A binder for this site on the DUF3710 domain-containing protein of Mycetocola reblochoni has to satisfy two kinds of chemistry at once. Positively charged arginines lie alongside nonpolar side chains and exposed backbone groups, so charges, hydrocarbon and hydrogen bonds must share one surface. The starting design is a 63-residue minibinder that reaches the site with its second and third helices and the loop between them.

Target sequence: MDADDVTDALAPKSDQLTFAHVESGPMEVTLARVEQAKISVSETQLIIHFMEFPGQPLKPGKIISRVIAKVWGKQAREWIGRRMRLYGDPSIKYGGKAVGGVRLSHMSGLEAPRIVEVSAGAGTRARVPLEPLDDPTQPHLSAFAAAASLPELQEAWQAAAAAGVTGNPTVIAAKDKRKDELQEVAEG

Starting binder: SKEKEELIELAGRFKALAFYAREKNMPKEEKLLAEVINDFKKSGDIELFRRQLEAIESYVKSQ

Computed backbone of the complex, before any changes:
């Protein structure tokens, strides 16, 4: 860059993921690295780095941090590679102004929608609704398609029943389709 | 030993991934890999290192 060109100095830059990054729409992110930084004797800040935003980590508040820990566990190494969906909430106010904030709506590893209740401080609780980021039927659809025999298909169906997805018409249709395919092979 | 064999495998995966990121002009991913190897050197946490390498591999291959 030309030494007299100040374009880089004028560009908006953030050392963290903010509302501005998700303002135009929700973003799926993949956790790559988690740091902890002491802010005070009794308080530690999570710093979550994503593949999609190198150098612009999320510094979540306590509610989001507690939600992540409740869903994925308290060992941050187990969070690596997992995904979540972040969105912008333009109604969030700071100092009386609607500056917007980053919120969490979806997490991978959920099999069904879930309301996660966590401490919000001062004896209060926050209830955070979450949706599965992964299609909860997709692993079962894949298992049906991969079944090489009727007994294998029955095992896959039992797994789908344990997961609570056997009432889904797409799941039923996929199982029936594979059953027909396997019966055609056995008859030929 | 199993631990030594895993470390040899992970070192190879790290080197291959770092070379791939350099050849594809992915400087931010190169920086992430440098941070990951430095974390491993400090912690000795083989399982975390493996998880991070696998996640980065999956990500860069999907690009």
């Amino acid at each position: 860059m030309d030494a007299d060109d100040v374009t880089d100095a004028l560009a908006p830059k953030s050392d963290q993921l903010t509302f501005a990054h998700v303002e135009s729409g929700p973003m799926e992110v993949t956790l790559a690295r988690v740091e902890q930084a002491k802010i005070s004797v009794s308080e530690t800040q999570l710093i979550i780095h994503f593949m999609e935003f190198p150098g612009q980590p999320l510094k979540p508040g306590k509610i989001i941090s507690r939600v992540i820990a409740k869903v994925w566990g308290k060992q941050a190494r187990e969070w690596i590679g997992r995904r979540m969906r972040l969105y912008g909430d333009p109604s969030i106010k700071y100092g009386g102004k609607a500056v917007g904030g980053v919120r969490l709506s979806h997490m991978s590893g959920l099999e069904a929608p879930r309301i996660v209740e966590v401490s919000a401080g001062a004896g209060t609780r926050a209830r955070v609704p979450l949706e599965p980021l992964d299609d909860p039927t997709q692993p079962h659809l894949s298992a049906f398609a991969a079944a090489a025999s009727l007994p294998e298909l029955q095992e896959a169906w039992q797994a789908a029943a344990a997961a609570g997805v056997t009432g889904n018409p797409t799941v039923i249709a996929a199982k029936d389709k594979r059953k027909d395919e396997l019966q055609e092979v056995a008859e030929g | 030993s199993k631990e030594k064999e895993e470390l040899i495998e992970l070192a190879g995966r790290f080197k291959a991934l770092a070379f791939y990121a350099r050849e594809k002009n992915m400087p931010k991913e190169e920086k992430l890999l440098a941070e990951v190897i430095n974390d491993f050197k400090k912690s000795g946490d083989i399982e975390l290192f493996r998880r991070q390498l696998e996640a980065i591999e999956s990500y860069v291959k999907s690009q």

Nothing here is measured: the structures are computed, and every effect on binding is a judgment drawn from how the predicted interface is rated. Each mutant is made from, and compared with, the best design so far, called the template. Mutations are always in the binder.

The first mutant combines Lys28→Met and Leu32→Phe in the second helix, where the lysine lies against target Pro54 and the leucine against target Ala32 and Arg33. The predicted effect is negative. No reliable bound arrangement emerges; the phenyl ring may be too bulky, but the two mutations cannot be judged separately.

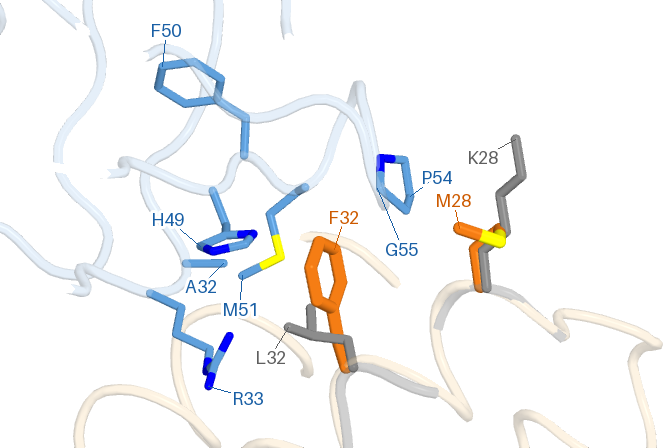
Lys28→Met and Leu32→Phe near target Ala32, Arg33 and Pro54, with old side chains in gray, new ones in orange and target residues in blue. Here and below, any dashes link polar atoms that lie close in one sampled model; some don't hold up in repeat predictions, and the text doesn't count them.

Arg51→Gly alters a third-helix residue that hydrogen-bonds to the backbone of target Arg77 and rests on target Ile80. Predicted affinity decreases, and the binder's placement becomes uncertain. Glycine offers no side chain to the target, and its flexibility may also weaken the helix.

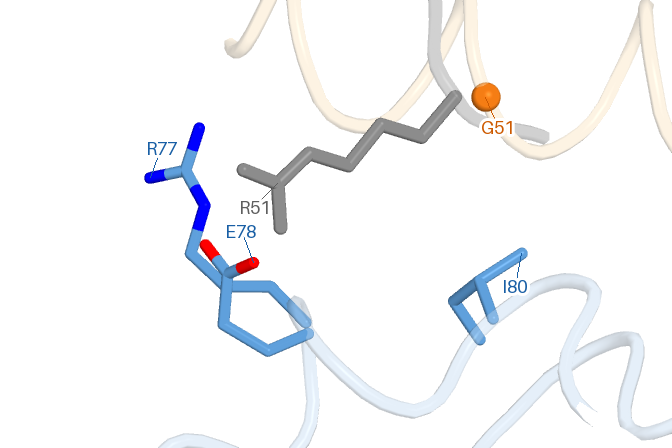
Arg51→Gly beside target Arg77, Glu78 and Ile80.

Leu48, one turn away, nestles against target Arg77 and Ile80. Leu48→Lys comes out behind in the prediction, with no dependable docking. A positive charge is probably unwelcome between an arginine and a nonpolar side chain.

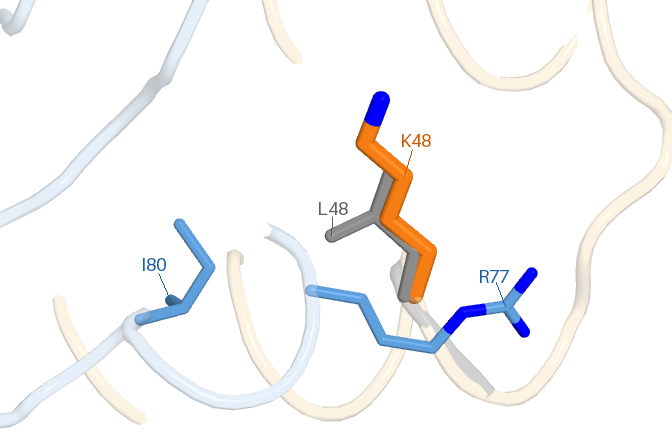
Leu48→Lys with target Arg77 and Ile80.

Glu35→Asp shortens a second-helix acid that both touches target Arg33 and forms a salt bridge with it. Predicted affinity increases, and this mutant becomes the template. Aspartate makes the same contacts, so they do not explain the gain, though a shorter side chain may give up less freedom on pairing.

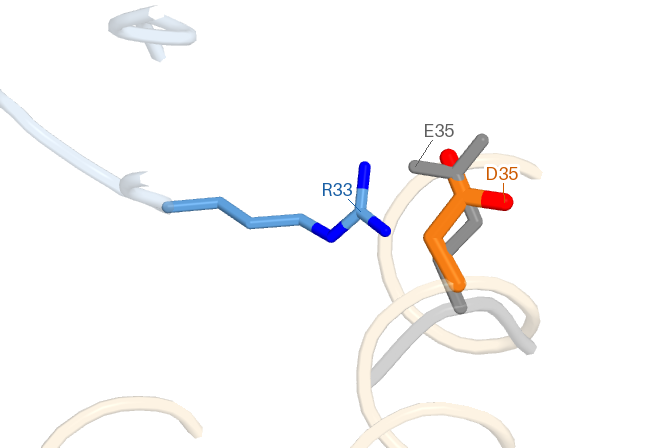
Glu35→Asp next to target Arg33.

In the third helix, Gln52 hydrogen-bonds to the backbone of target Ala32 and leans on target Ile80. Gln52→Ala is expected to hurt. The complex is no longer modelled with confidence, plausibly because a methyl group can neither supply that bond nor fill the same space.

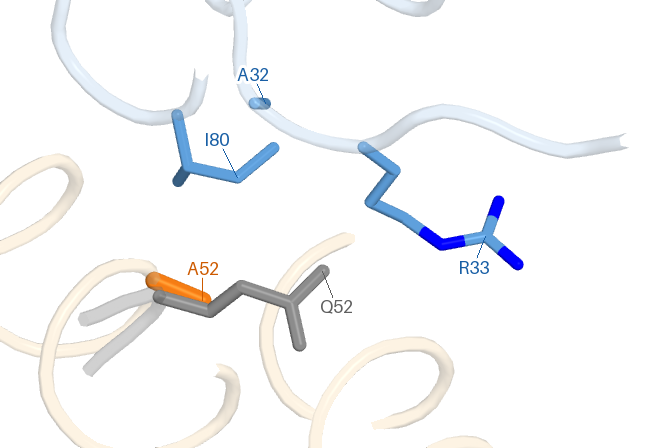
Gln52→Ala near target Ala32, Arg33 and Ile80.

Asp45→Glu lengthens the loop residue that forms a salt bridge with target Arg77. Predicted affinity is essentially unchanged, and the template stays. The glutamate keeps no consistent contact with the target, suggesting that this bridge contributes little.

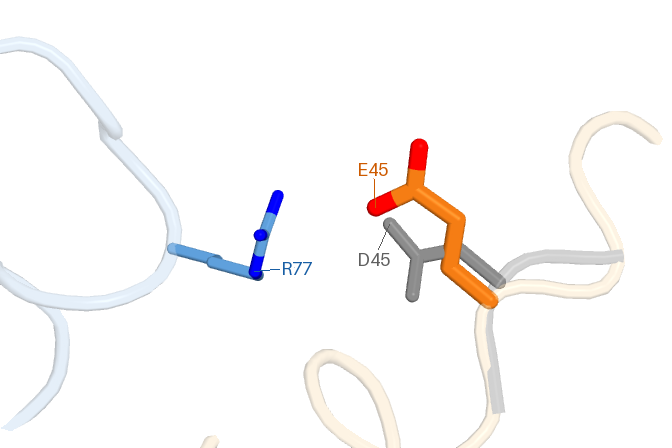
Asp45→Glu and target Arg77.

The next mutant pairs Lys28→Ile, at the contact with target Pro54, with Ala55→Gly, where the third-helix alanine only grazes target Met51, Ile80 and Gly81. The predicted effect is strongly negative, and no convincing complex forms. Both glycine and β-branched isoleucine favor helices less than the residues they replace, so either or both could be responsible.

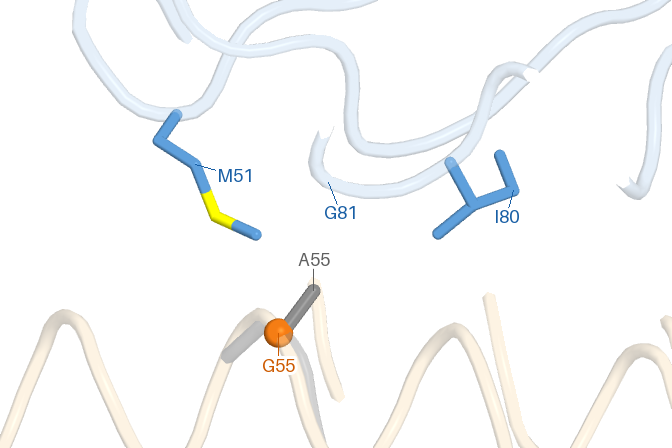
Ala55→Gly with target Met51, Ile80 and Gly81.

Ala55→Leu puts a larger side chain at that same lightly touching position. It comes out ahead in the prediction and is carried forward. Leucine reaches target Thr30, Ala32, Met51, Gly81 and Pro169, apparently filling space that alanine leaves empty. Meanwhile, binder Arg51 trades its packing against target Ile80 for a hydrogen bond to that residue's backbone.

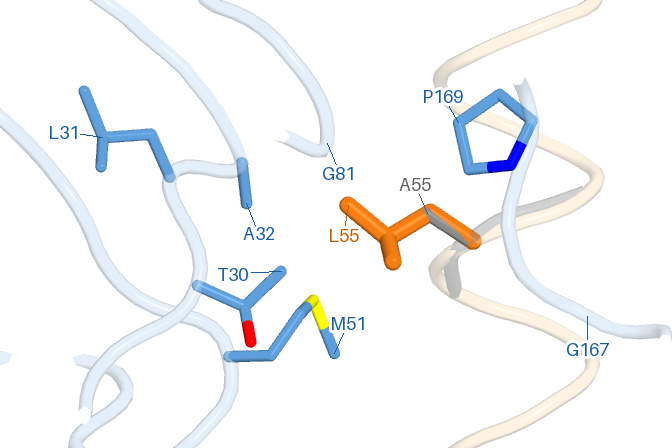
Ala55→Leu among target Thr30, Ala32, Met51, Gly81 and Pro169.

Its neighbor Ile56 sits against target Met51. With Ile56→Glu, predicted affinity decreases sharply and the binder finds no trustworthy position. The likely cost is that of stripping water from a carboxylate to press it against a nonpolar methionine.

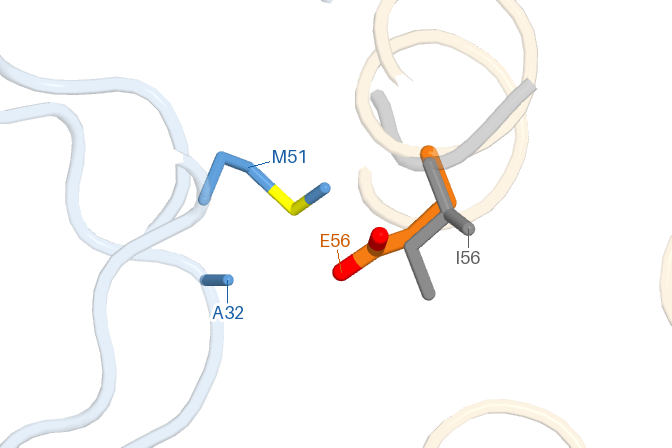
Ile56→Glu near target Ala32 and Met51.

Asp45→Ser removes the loop charge that pairs with target Arg77. The predicted effect is neutral, so the template keeps aspartate. Serine makes no lasting target contact, while binder Glu47 now touches target Arg77 and binder Arg51 returns from bonding with target Ile80 to packing on it. Again the bridge looks dispensable.

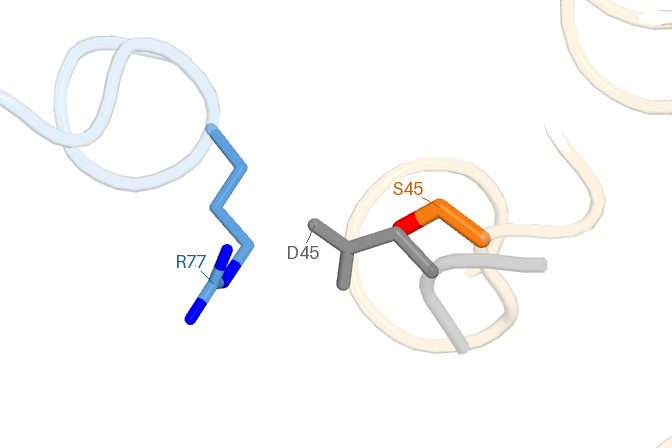
Asp45→Ser and target Arg77.

Lys28→Leu and Ser58→Asn come together, replacing residues that touch target Pro54 and Gly167, respectively. The predicted effect is positive, and both enter the template. Leu28 keeps the proline contact, whereas Asn58 has no persistent partner on the target. A nonpolar, helix-friendly leucine should suit a proline ring, but neither mutation is tested alone, and the earlier pairs containing Met28 or Ile28 show that a nonpolar residue here is no guarantee.

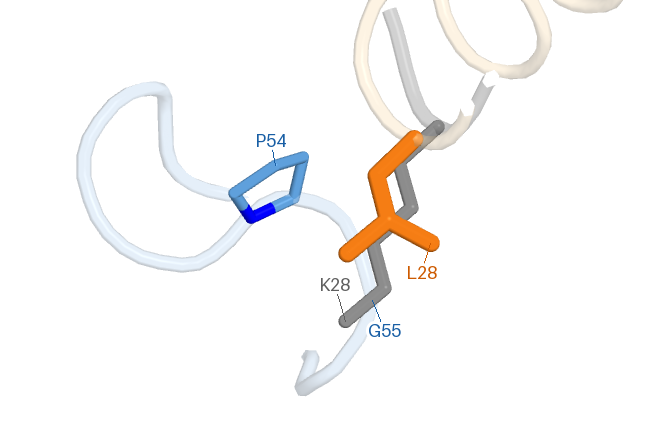
Lys28→Leu beside target Pro54 and Gly55.

Another double mutant joins Asp45→Glu, at the bridge to target Arg77, with Ile56→Leu, at the contact with target Met51. This pair comes out behind in the prediction. Glu45 just brushes the arginine. Leu56 still meets the methionine, but binder Leu32 and Leu55 lose touch with it, and Leu55 also leaves target Ala32. Since Asp45→Glu alone was neutral in an earlier template, the changed shape at position 56 is the likelier cause.

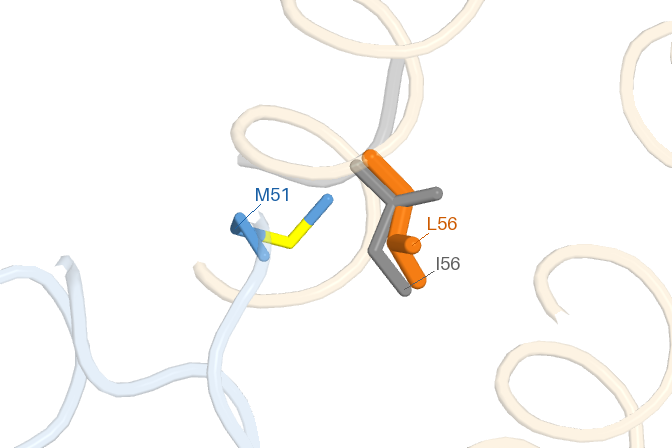
Ile56→Leu against target Met51.

Lys61→Ala lies near the end of the third helix, where the lysine has no regular contact with the target. Predicted affinity decreases. Alanine has none either, so the contacts leave this result unexplained.

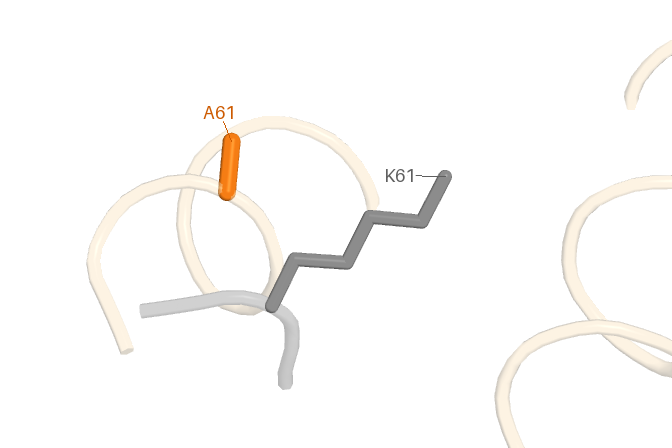
Lys61→Ala, with no target residue close enough to be drawn.

Arg51→Lys keeps the positive charge of a residue that, in this template, hydrogen-bonds to the backbone of target Arg77. The prediction shows no real difference, and arginine stays. Lysine loses the bond and only skims target Ile80. Taken with the glycine mutant, this suggests that a long, helix-compatible side chain matters more than that particular bond.

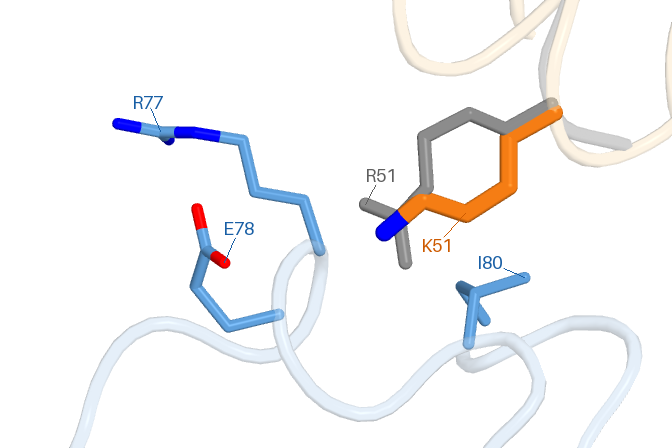
Arg51→Lys near target Arg77, Glu78 and Ile80.

Glu29→His changes a second-helix residue that rests on target Pro54. It is expected to help, and joins the template. Histidine keeps that contact and adds a hydrogen bond to the backbone of target Met51, while binder Leu32 also comes to touch the proline. A ring that can both pack and bond probably suits this loop, enough to outweigh binder Arg51 losing its bond to target Arg77 and binder Leu55 its contact with target Ala32.

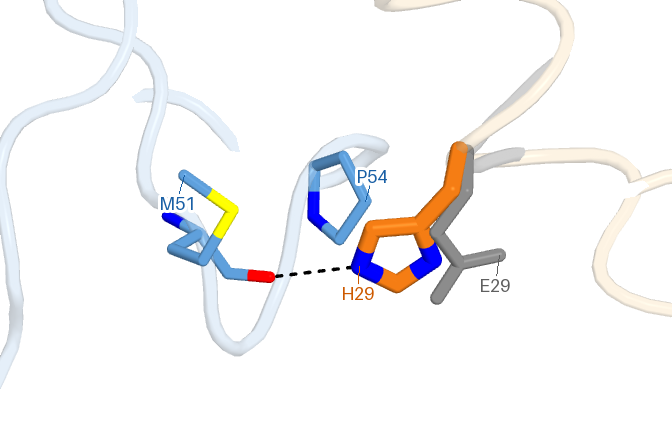
Glu29→His with target Met51 and Pro54.

Asp45→Val places a nonpolar residue at the loop position that pairs with target Arg77. Predicted affinity holds about level, and the mutation is not kept. Valine does not engage the target consistently, further evidence that this position tolerates varied chemistry.

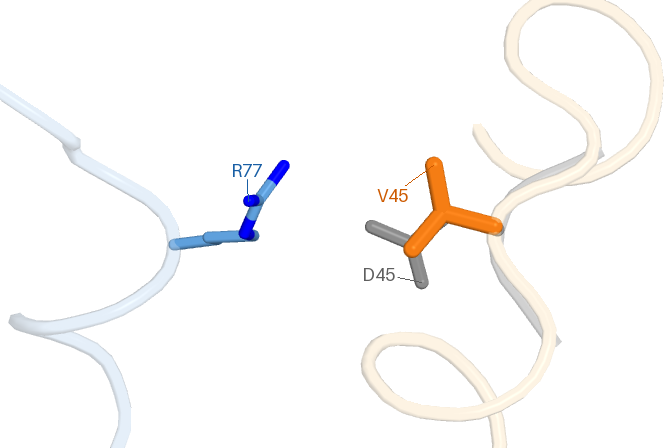
Asp45→Val and target Arg77.

Leu32→Met replaces a side chain now lying against target Arg33 and Pro54. The two designs finish about even in the prediction, so leucine remains. Methionine retains the proline and exchanges the arginine for target Ala32 and Met51, seemingly an equal trade for a flexible residue of similar size.

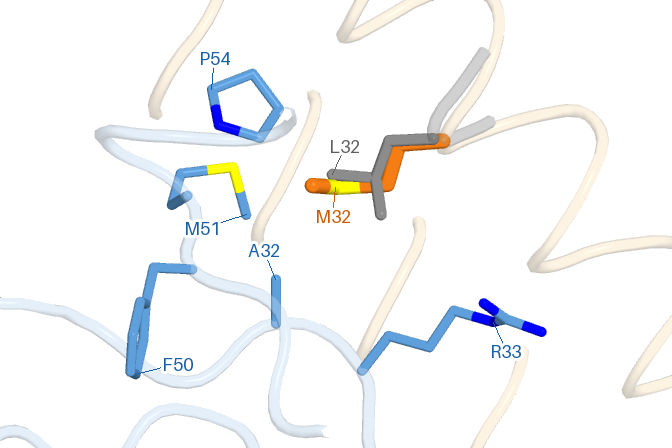
Leu32→Met among target Ala32, Arg33, Met51 and Pro54.

The best design overall is therefore the template carrying Lys28→Leu, Glu29→His, Glu35→Asp, Ala55→Leu and Ser58→Asn. It comes out far ahead of the starting binder in the prediction, and its interface is modelled with confidence.

Final binder: SKEKEELIELAGRFKALAFYAREKNMPLHEKLLADVINDFKKSGDIELFRRQLELIENYVKSQ

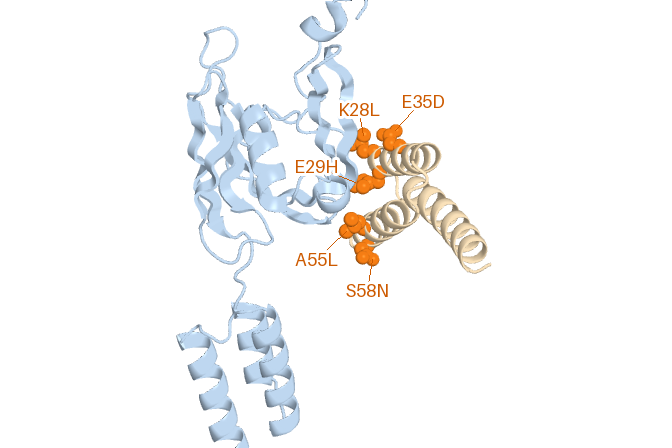
The whole final complex, with the target in pale blue, the binder in pale orange and the side chains that differ from the start as orange spheres.

For this target, the predictions favor close nonpolar packing supported by hydrogen bonds to the backbone. On the binder's second helix, Leu28, His29 and Leu32 gather around target Pro54, with histidine also bonding to the backbone of target Met51. Methionine serves about as well at position 32, and the support for Leu28 comes only in combination with Asn58. Binder Asp35 and Asp39 pair with target Arg33; the shorter acid is preferred at 35, while 39 is untested.

On the third helix, the predictions favor Leu48 against target Arg77 and Ile80, a long residue such as arginine or lysine at 51, and Gln52 bonding to the backbone of target Ala32. They also favor leucine over alanine at 55, beside target Ile80 and Gly81, and isoleucine at 56 against target Met51, which the untested binder Tyr59 also covers. Loop position 45 is permissive despite its salt bridge. The changes to avoid, by these predictions, are a positive charge at 48, a negative one at 56, cutting 51 or 52 down to a minimal residue and, for unclear reasons, alanine at 61. Phenylalanine at 32, glycine at 55 and leucine at 56 also call for caution, though each is seen only alongside another mutation.